Engineer: The target is an AraC-like DNA-binding protein from Advenella incenata, possibly just one domain of it.

Target sequence: MFRSGSEADADSTGFTNGVNPSDHCLAGRVPNKQRQARHKLYTDITLWLYLNFGEASLTGTKVAQQFHISVRTLHKLFHEFNDSATFASFLNDIRMRNARNMLRDSLLGHLSVGDIGWLCGFSDSAHFGKVFKKYHSITPGQMRNRAHGDDEPEASC

Starting nanobody, numbered sequentially along the chain: QVQLQESGGGLVQAGGSLRLSCAASGIIYGVNQMAWYRQTPGKQRERIAIIYVQGLAYYVDSVKGRFTISRDDAKNTMYLQMNSLIPEDTAVYYCNLLTLTPPEDEEFWGRGTQVTVSS

Predicted structure:
Amino acid sequence: MFRSGSEADADSTGFTNGVNPSDHCLAGRVPNKQRQARHKLYTDITLWLYLNFGEASLTGTKVAQQFHISVRTLHKLFHEFNDSATFASFLNDIRMRNARNMLRDSLLGHLSVGDIGWLCGFSDSAHFGKVFKKYHSITPGQMRNRAHGDDEPEASC
Amino acid sequence: QVQLQESGGGLVQAGGSLRLSCAASGIIYGVNQMAWYRQTPGKQRERIAIIYVQGLAYYVDSVKGRFTISRDDAKNTMYLQMNSLIPEDTAVYYCNLLTLTPPEDEEFWGRGTQVTVSS
Repeated sequence: MFRSGSEADADSTGFTNGVNPSDHCLAGRVPNKQRQARHKLYTDITLWLYLNFGEASLTGTKVAQQFHISVRTLHKLFHEFNDSATFASFLNDIRMRNARNMLRDSLLGHLSVGDIGWLCGFSDSAHFGKVFKKYHSITPGQMRNRAHGDDEPEASC
Repeated sequence: QVQLQESGGGLVQAGGSLRLSCAASGIIYGVNQMAWYRQTPGKQRERIAIIYVQGLAYYVDSVKGRFTISRDDAKNTMYLQMNSLIPEDTAVYYCNLLTLTPPEDEEFWGRGTQVTVSS
């Protein structure tokens, strides 16, 4: 009820809602309840992503559905509360940091590079390797070899 | 401000069991890895078990089959079920949480709880 009306009004103004000179002065003394609710929703979404990044089909549509919001609202929440990352780049960052830590962990040495990619939400090991190298500047195999003291050249994947 | 509290340690006879708990207070965003470490006097702290957010758990050989790590993400609590305890398991046990959030990873440690296994 309140949220559906608020979301529609927020989208129609073209300026940040609540950035009226008079409203800004009042907002500076009293928290904006609608903004606090959006911030809580953003926080809940990001916490959920930290727990669920391993699902390969985790798209903006699926996340929006999980939280009963539109994809547009999802993207607006990231724009409002995390101007250094989009939804997609935020999810990729979680996946790449987890993959690095799993590759570096000697207790997981029995898992292939592809297995770790799969656990981090990648269904295609070649794609995982490309995204990983772009993010970390070395291949997953190279990351593992450096962490385990294995000086094997030409670790590919 | 995050604080970790271990509980469940104490004195137990060989062959016995203990269940350790590690509860986090405060707001923690994105706990990706949880682990148990132990330390005997004069030795380096050793990781003995780890559980990833995907639910996968791994153990060092000395505890494999006897210890079981688990996590309850809704309560930000981690458990270590220790069965078939032997005197060599006597140590201070520490819980460890790792968040993988930008810009830096954050690591949190508990104060430790003493486990003493008598023969």

Where is the site?

Analyst: It spans helices and loops, with a nonpolar stretch around target L47, Y50 and F53, a polar one from R97 to N101, and a loop bearing D105, L107 and L108. Every structure and outcome here is computed, not measured.

Engineer: The first trial changes Q to N at position 54 and T to S at 101. Binder Q54 touches target F53 and hydrogen-bonds to the L119 backbone; T101 meets Y50. Would this strengthen the grip?

Analyst: No, the predicted grip is far weaker. The pose shifts, and although S101 makes a backbone hydrogen bond with target R97, N54 only grazes M102 and L119. Asparagine may be too short for the old bond.

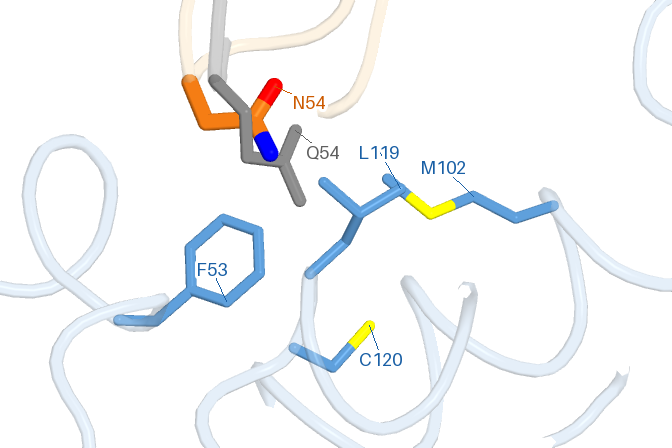
Q to N at 54 near target F53 and L119, with the old side chain gray, the new orange and target residues blue. The close-ups each come from a single predicted structure, whose polar contacts are dashed; the discussion ignores those that don't recur across predictions.

Engineer: Are Y to K at 29 and D to L at 105 an upgrade on the start? Binder Y29 rests on target T43 and L47; binder D105 forms salt bridges with R97 and R100.

Analyst: No, a large predicted downgrade, with no reliable pose. Leucine cannot pair with arginines, which may contribute.

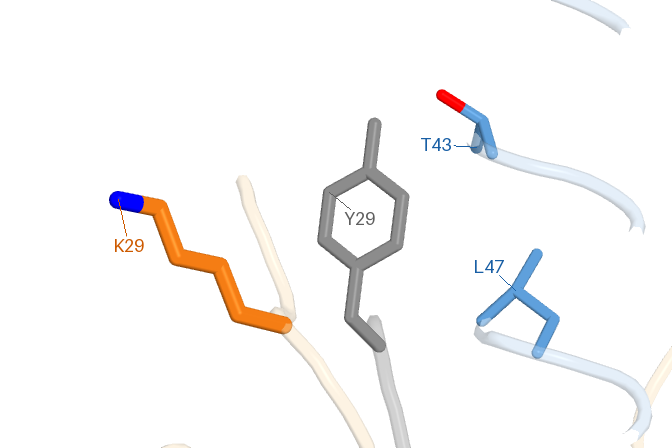
Y to K at 29, with target T43 and L47.

Engineer: Consider G to N at 30 and L to D at 98. Binder G30 grazes target L47 and Y50, and L98 grazes N101. Worth it?

Analyst: Probably not; predicted binding falls sharply. N30 gains contact with target Y50, but binder Q33 and L100 lose N101, and D73 loses L51. A charge at 98 may disturb its neighbours.

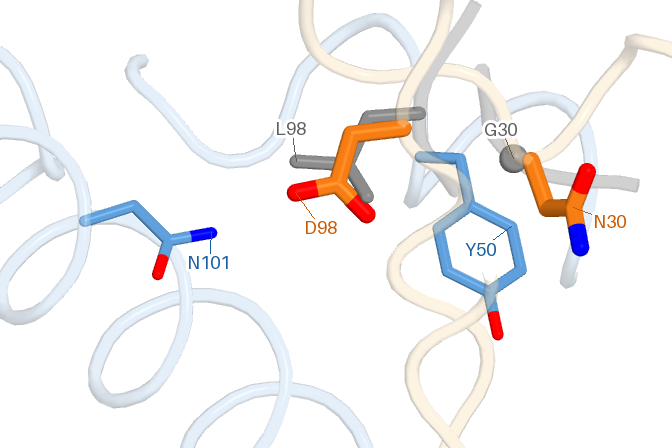
G to N at 30 and L to D at 98, with target Y50 and N101.

Engineer: What happens with Y to L at 29 and L to R at 56? Binder Y29 lies on target T43 and L47, and L56 on L119.

Analyst: Predicted binding is roughly unchanged, so we keep the start. R56 still reaches target L119, while L29 has no lasting contact, suggesting the tyrosine's contacts are dispensable.

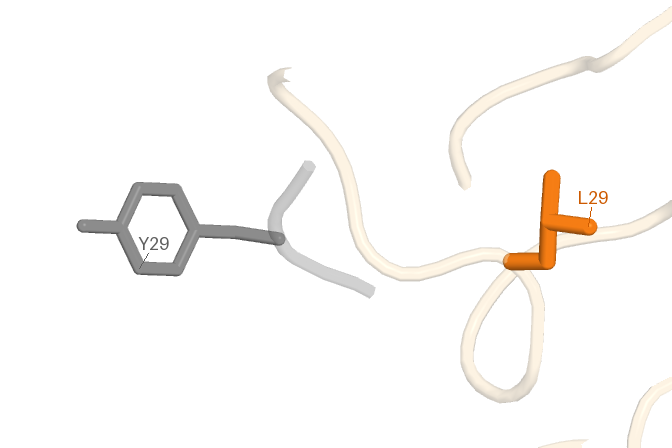
Y to L at 29, the old binder overlaid on the new pose, with no target residue near enough to draw.

Engineer: Do V to P at 53 and L to M at 100 make a stronger partner? Binder V53 touches target L51 and F53; L100 touches R97, N98 and N101.

Analyst: Yes, a stronger one in the model, and both edits carry forward. The pose shifts, with P53 keeping valine's contacts and M100 lying against target Y50, I94 and R97. Proline may steady CDR2, and flexible methionine may suit that greasier patch.

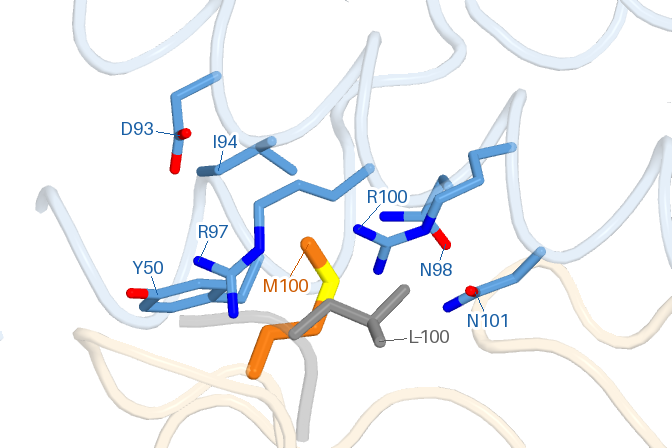
L to M at 100, with target Y50, I94 and R97.

Engineer: Take I to L at 27, Y to W at 58 and P to V at 103. Binder I27 touches target M1, Y58 covers L108, H110 and L111, and P103 brushes R97. Does this outperform the best design so far?

Analyst: No, it is predicted to underperform badly. W58 adds target L107, but L27 and V103 hold no stable contact. Losing proline may loosen CDR3.

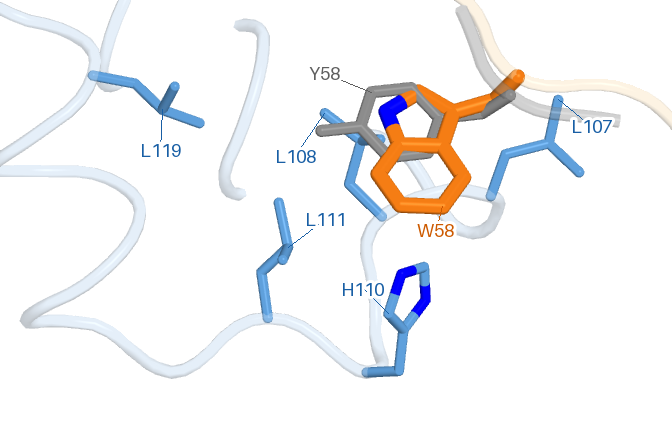
Y to W at 58, with target L107, L108, H110 and L111.

Engineer: Would V to Y at 31 and P to Y at 102 tighten the grip? Neither binder residue consistently touches the target now.

Analyst: No, the expected grip is much weaker, and no pose is trustworthy. The bulky rings may crowd the interface or reshape the loops.

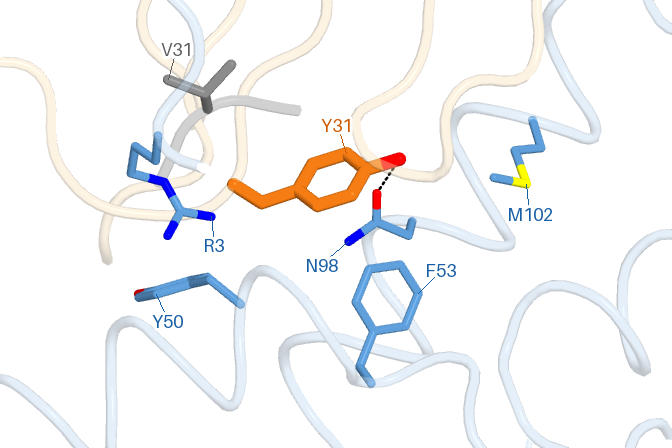
V to Y at 31, with target Y50, F53 and N98.

Engineer: Are P to K at 53 and M to F at 100 an upgrade? Binder P53 sits on target L51 and F53, and M100 on Y50, I94 and R97.

Analyst: No, a steep predicted downgrade, without a dependable pose. Lysine would bring charge to a nonpolar patch, though either edit could be responsible.

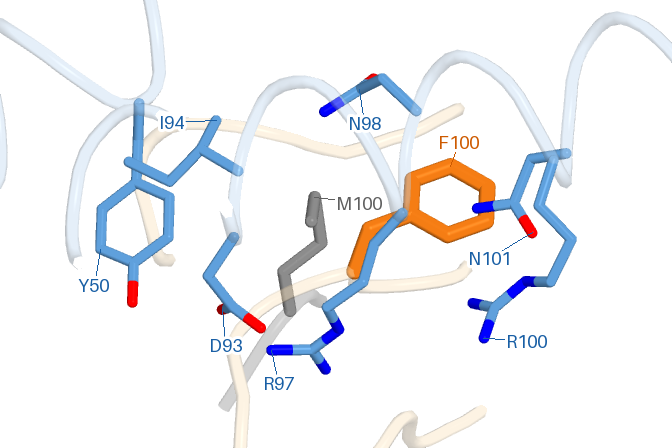
M to F at 100, overlaid on the earlier design's pose, with target Y50, I94 and R97.

Engineer: How about M to Q at 100 and E to Y at 104? Binder M100 contacts target Y50, I94 and R97, which E104 just skims. Worthwhile?

Analyst: Probably not; binding is predicted to fall. Q100 hydrogen-bonds with target Y50 and N98 but loses I94, while Y104 still only skims R97. Polar bonds may not repay the lost nonpolar contact.

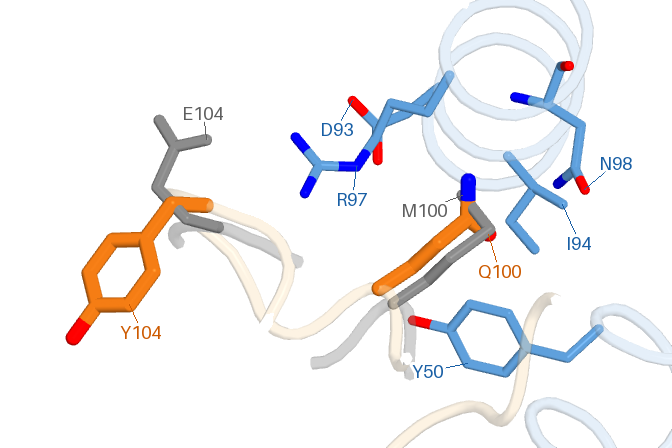
M to Q at 100 and E to Y at 104, with target Y50, R97 and N98.

Engineer: What happens with Q to R at 33, M to F at 100 and E to R at 104? Binder Q33 grazes target N101, M100 lies on Y50, I94 and R97, and E104 skims R97.

Analyst: Predicted binding improves, and all three are kept. In a shifted pose, F100 rests on target N98 and N101, binder V31 gains F53 and I94, and I27 gains L47. R33 merely brushes target D105 and R104 has no regular partner, so the repositioning may matter most. Phenylalanine's success here casts suspicion on the earlier lysine at 53.

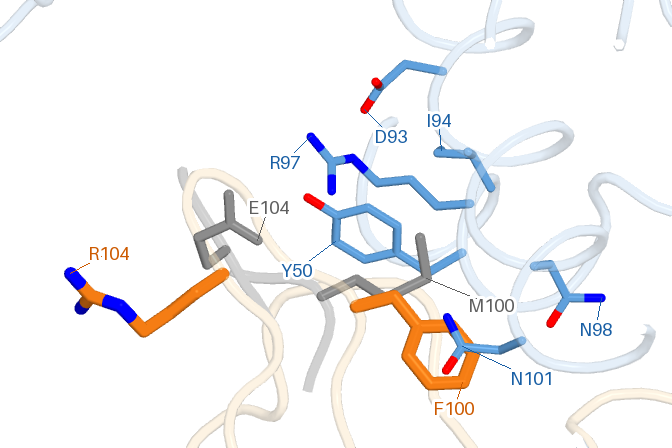
M to F at 100 and E to R at 104, with target R97, N98 and N101.

Engineer: Do P to I at 53, Q to R at 54 and T to V at 101 make a stronger partner? Binder P53 touches target L51 and F53, Q54 bonds to the L119 backbone, and T101 lacks steady contact.

Analyst: No, a far weaker one by prediction. I53 keeps only target F53, R54 trades L119 for W118 and the G54 backbone, and V101 stays uninvolved. The new contacts of binder I27 and V31 vanish, perhaps because CDR2 sits differently.

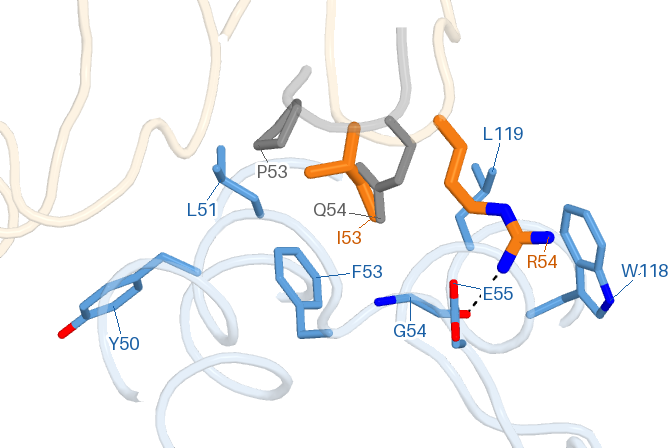
P to I at 53 and Q to R at 54, with target F53, G54, W118 and L119.

Engineer: Does Y to M at 52 with F to D at 100 outperform the best design so far? Binder Y52 touches target M102 and L108 and hydrogen-bonds to D105; F100 covers N98 and N101.

Analyst: No, it does far worse in the model, with no credible pose. Both rings and the tyrosine's hydroxyl go, probably removing important anchors.

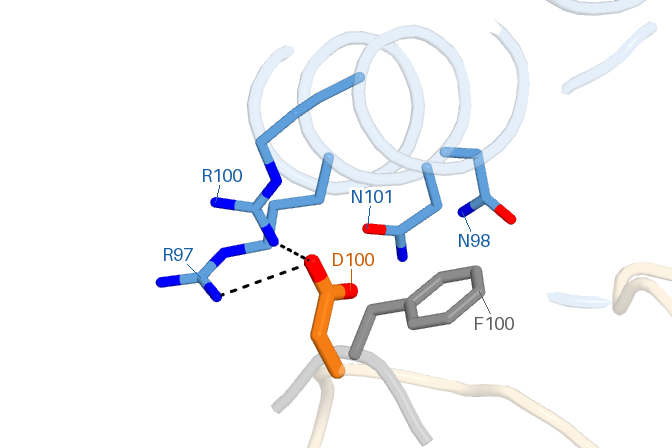
F to D at 100, with target R97, N98 and N101.

Engineer: Would Y to R at 58 and P to L at 102 strengthen the grip? Binder Y58 lies on target L108, H110 and L111, and P102 on R97.

Analyst: Yes, modelled binding strengthens, and both stay. The pose shifts; R58 keeps target L108 and H110 and adds a hydrogen bond to H110, while L102 retains R97. Arginine's long stem and polar tip may suit this mixed loop, though leucine could share the credit.

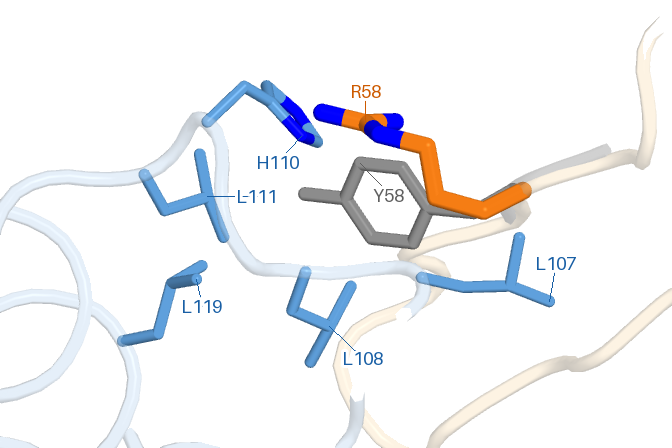
Y to R at 58, with target L108, H110 and L111.

Engineer: Are Q to L at 54 and F to D at 100 an upgrade? Binder Q54 meets target F53 and bonds to the L119 backbone; F100 covers N98 and N101.

Analyst: No, a large predicted downgrade. The pose moves, L54 lands on target N52 and G54, and D100 makes a backbone hydrogen bond with R97 but no salt bridge. Losing both the L119 bond and the ring is the likely cost.

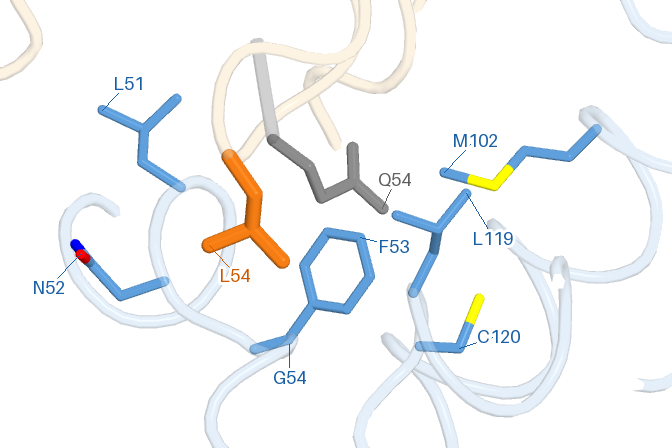
Q to L at 54, with target N52, F53, G54 and L119.

Engineer: Consider F to M at 100 and D to E at 105. Binder F100 touches target N98 and N101; binder D105 pairs with R97 and R100. Worth it?

Analyst: Probably not; weaker binding is expected. In a shifted pose, M100 touches target R97 and N98, while E105 keeps R100 and bonds to N101 but loses R97. The longer acid may fit the arginines less well.

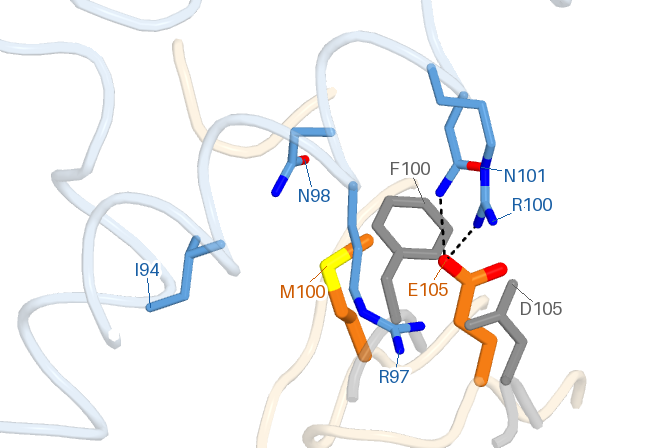
F to M at 100 and D to E at 105, the old binder overlaid on the new pose, with target R97, R100 and N101.

Engineer: Which design is best overall?

Analyst: The one from trial 13, carrying R33, P53, R58, F100, L102 and R104. It is predicted to bind far better than the start, with a confidently modelled interface.

Final sequence: QVQLQESGGGLVQAGGSLRLSCAASGIIYGVNRMAWYRQTPGKQRERIAIIYPQGLARYVDSVKGRFTISRDDAKNTMYLQMNSLIPEDTAVYYCNLLTFTLPRDEEFWGRGTQVTVSS

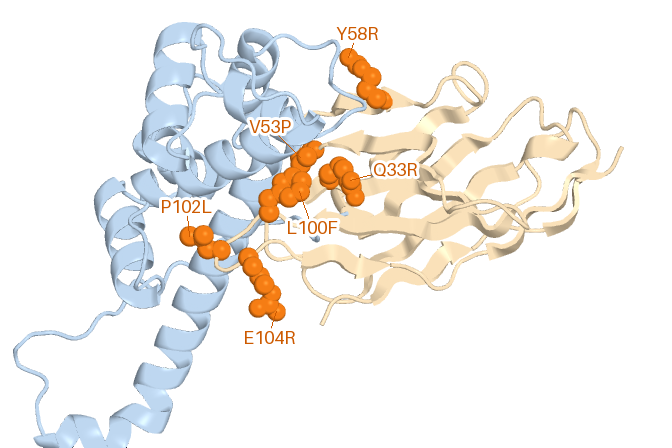
The final complex, target pale blue and binder pale orange, with side chains that differ from the start as orange spheres.

Engineer: What does this target want from a binder?

Analyst: The predictions favor compact nonpolar residues at binder 31 and 53 against target F53, and phenylalanine at 100 over N98 and N101. Around these, binder Y52 and R47 engage target D105, Q54 bonds to the L119 backbone, R58 bonds to H110, and binder D105 pairs with R97 and R100.

They disfavor replacing binder Q54 or D105, polar or acidic residues at 100, lysine at 53, and tyrosines at 31 and 102 together. Every edit came with others, so each preference remains an inference.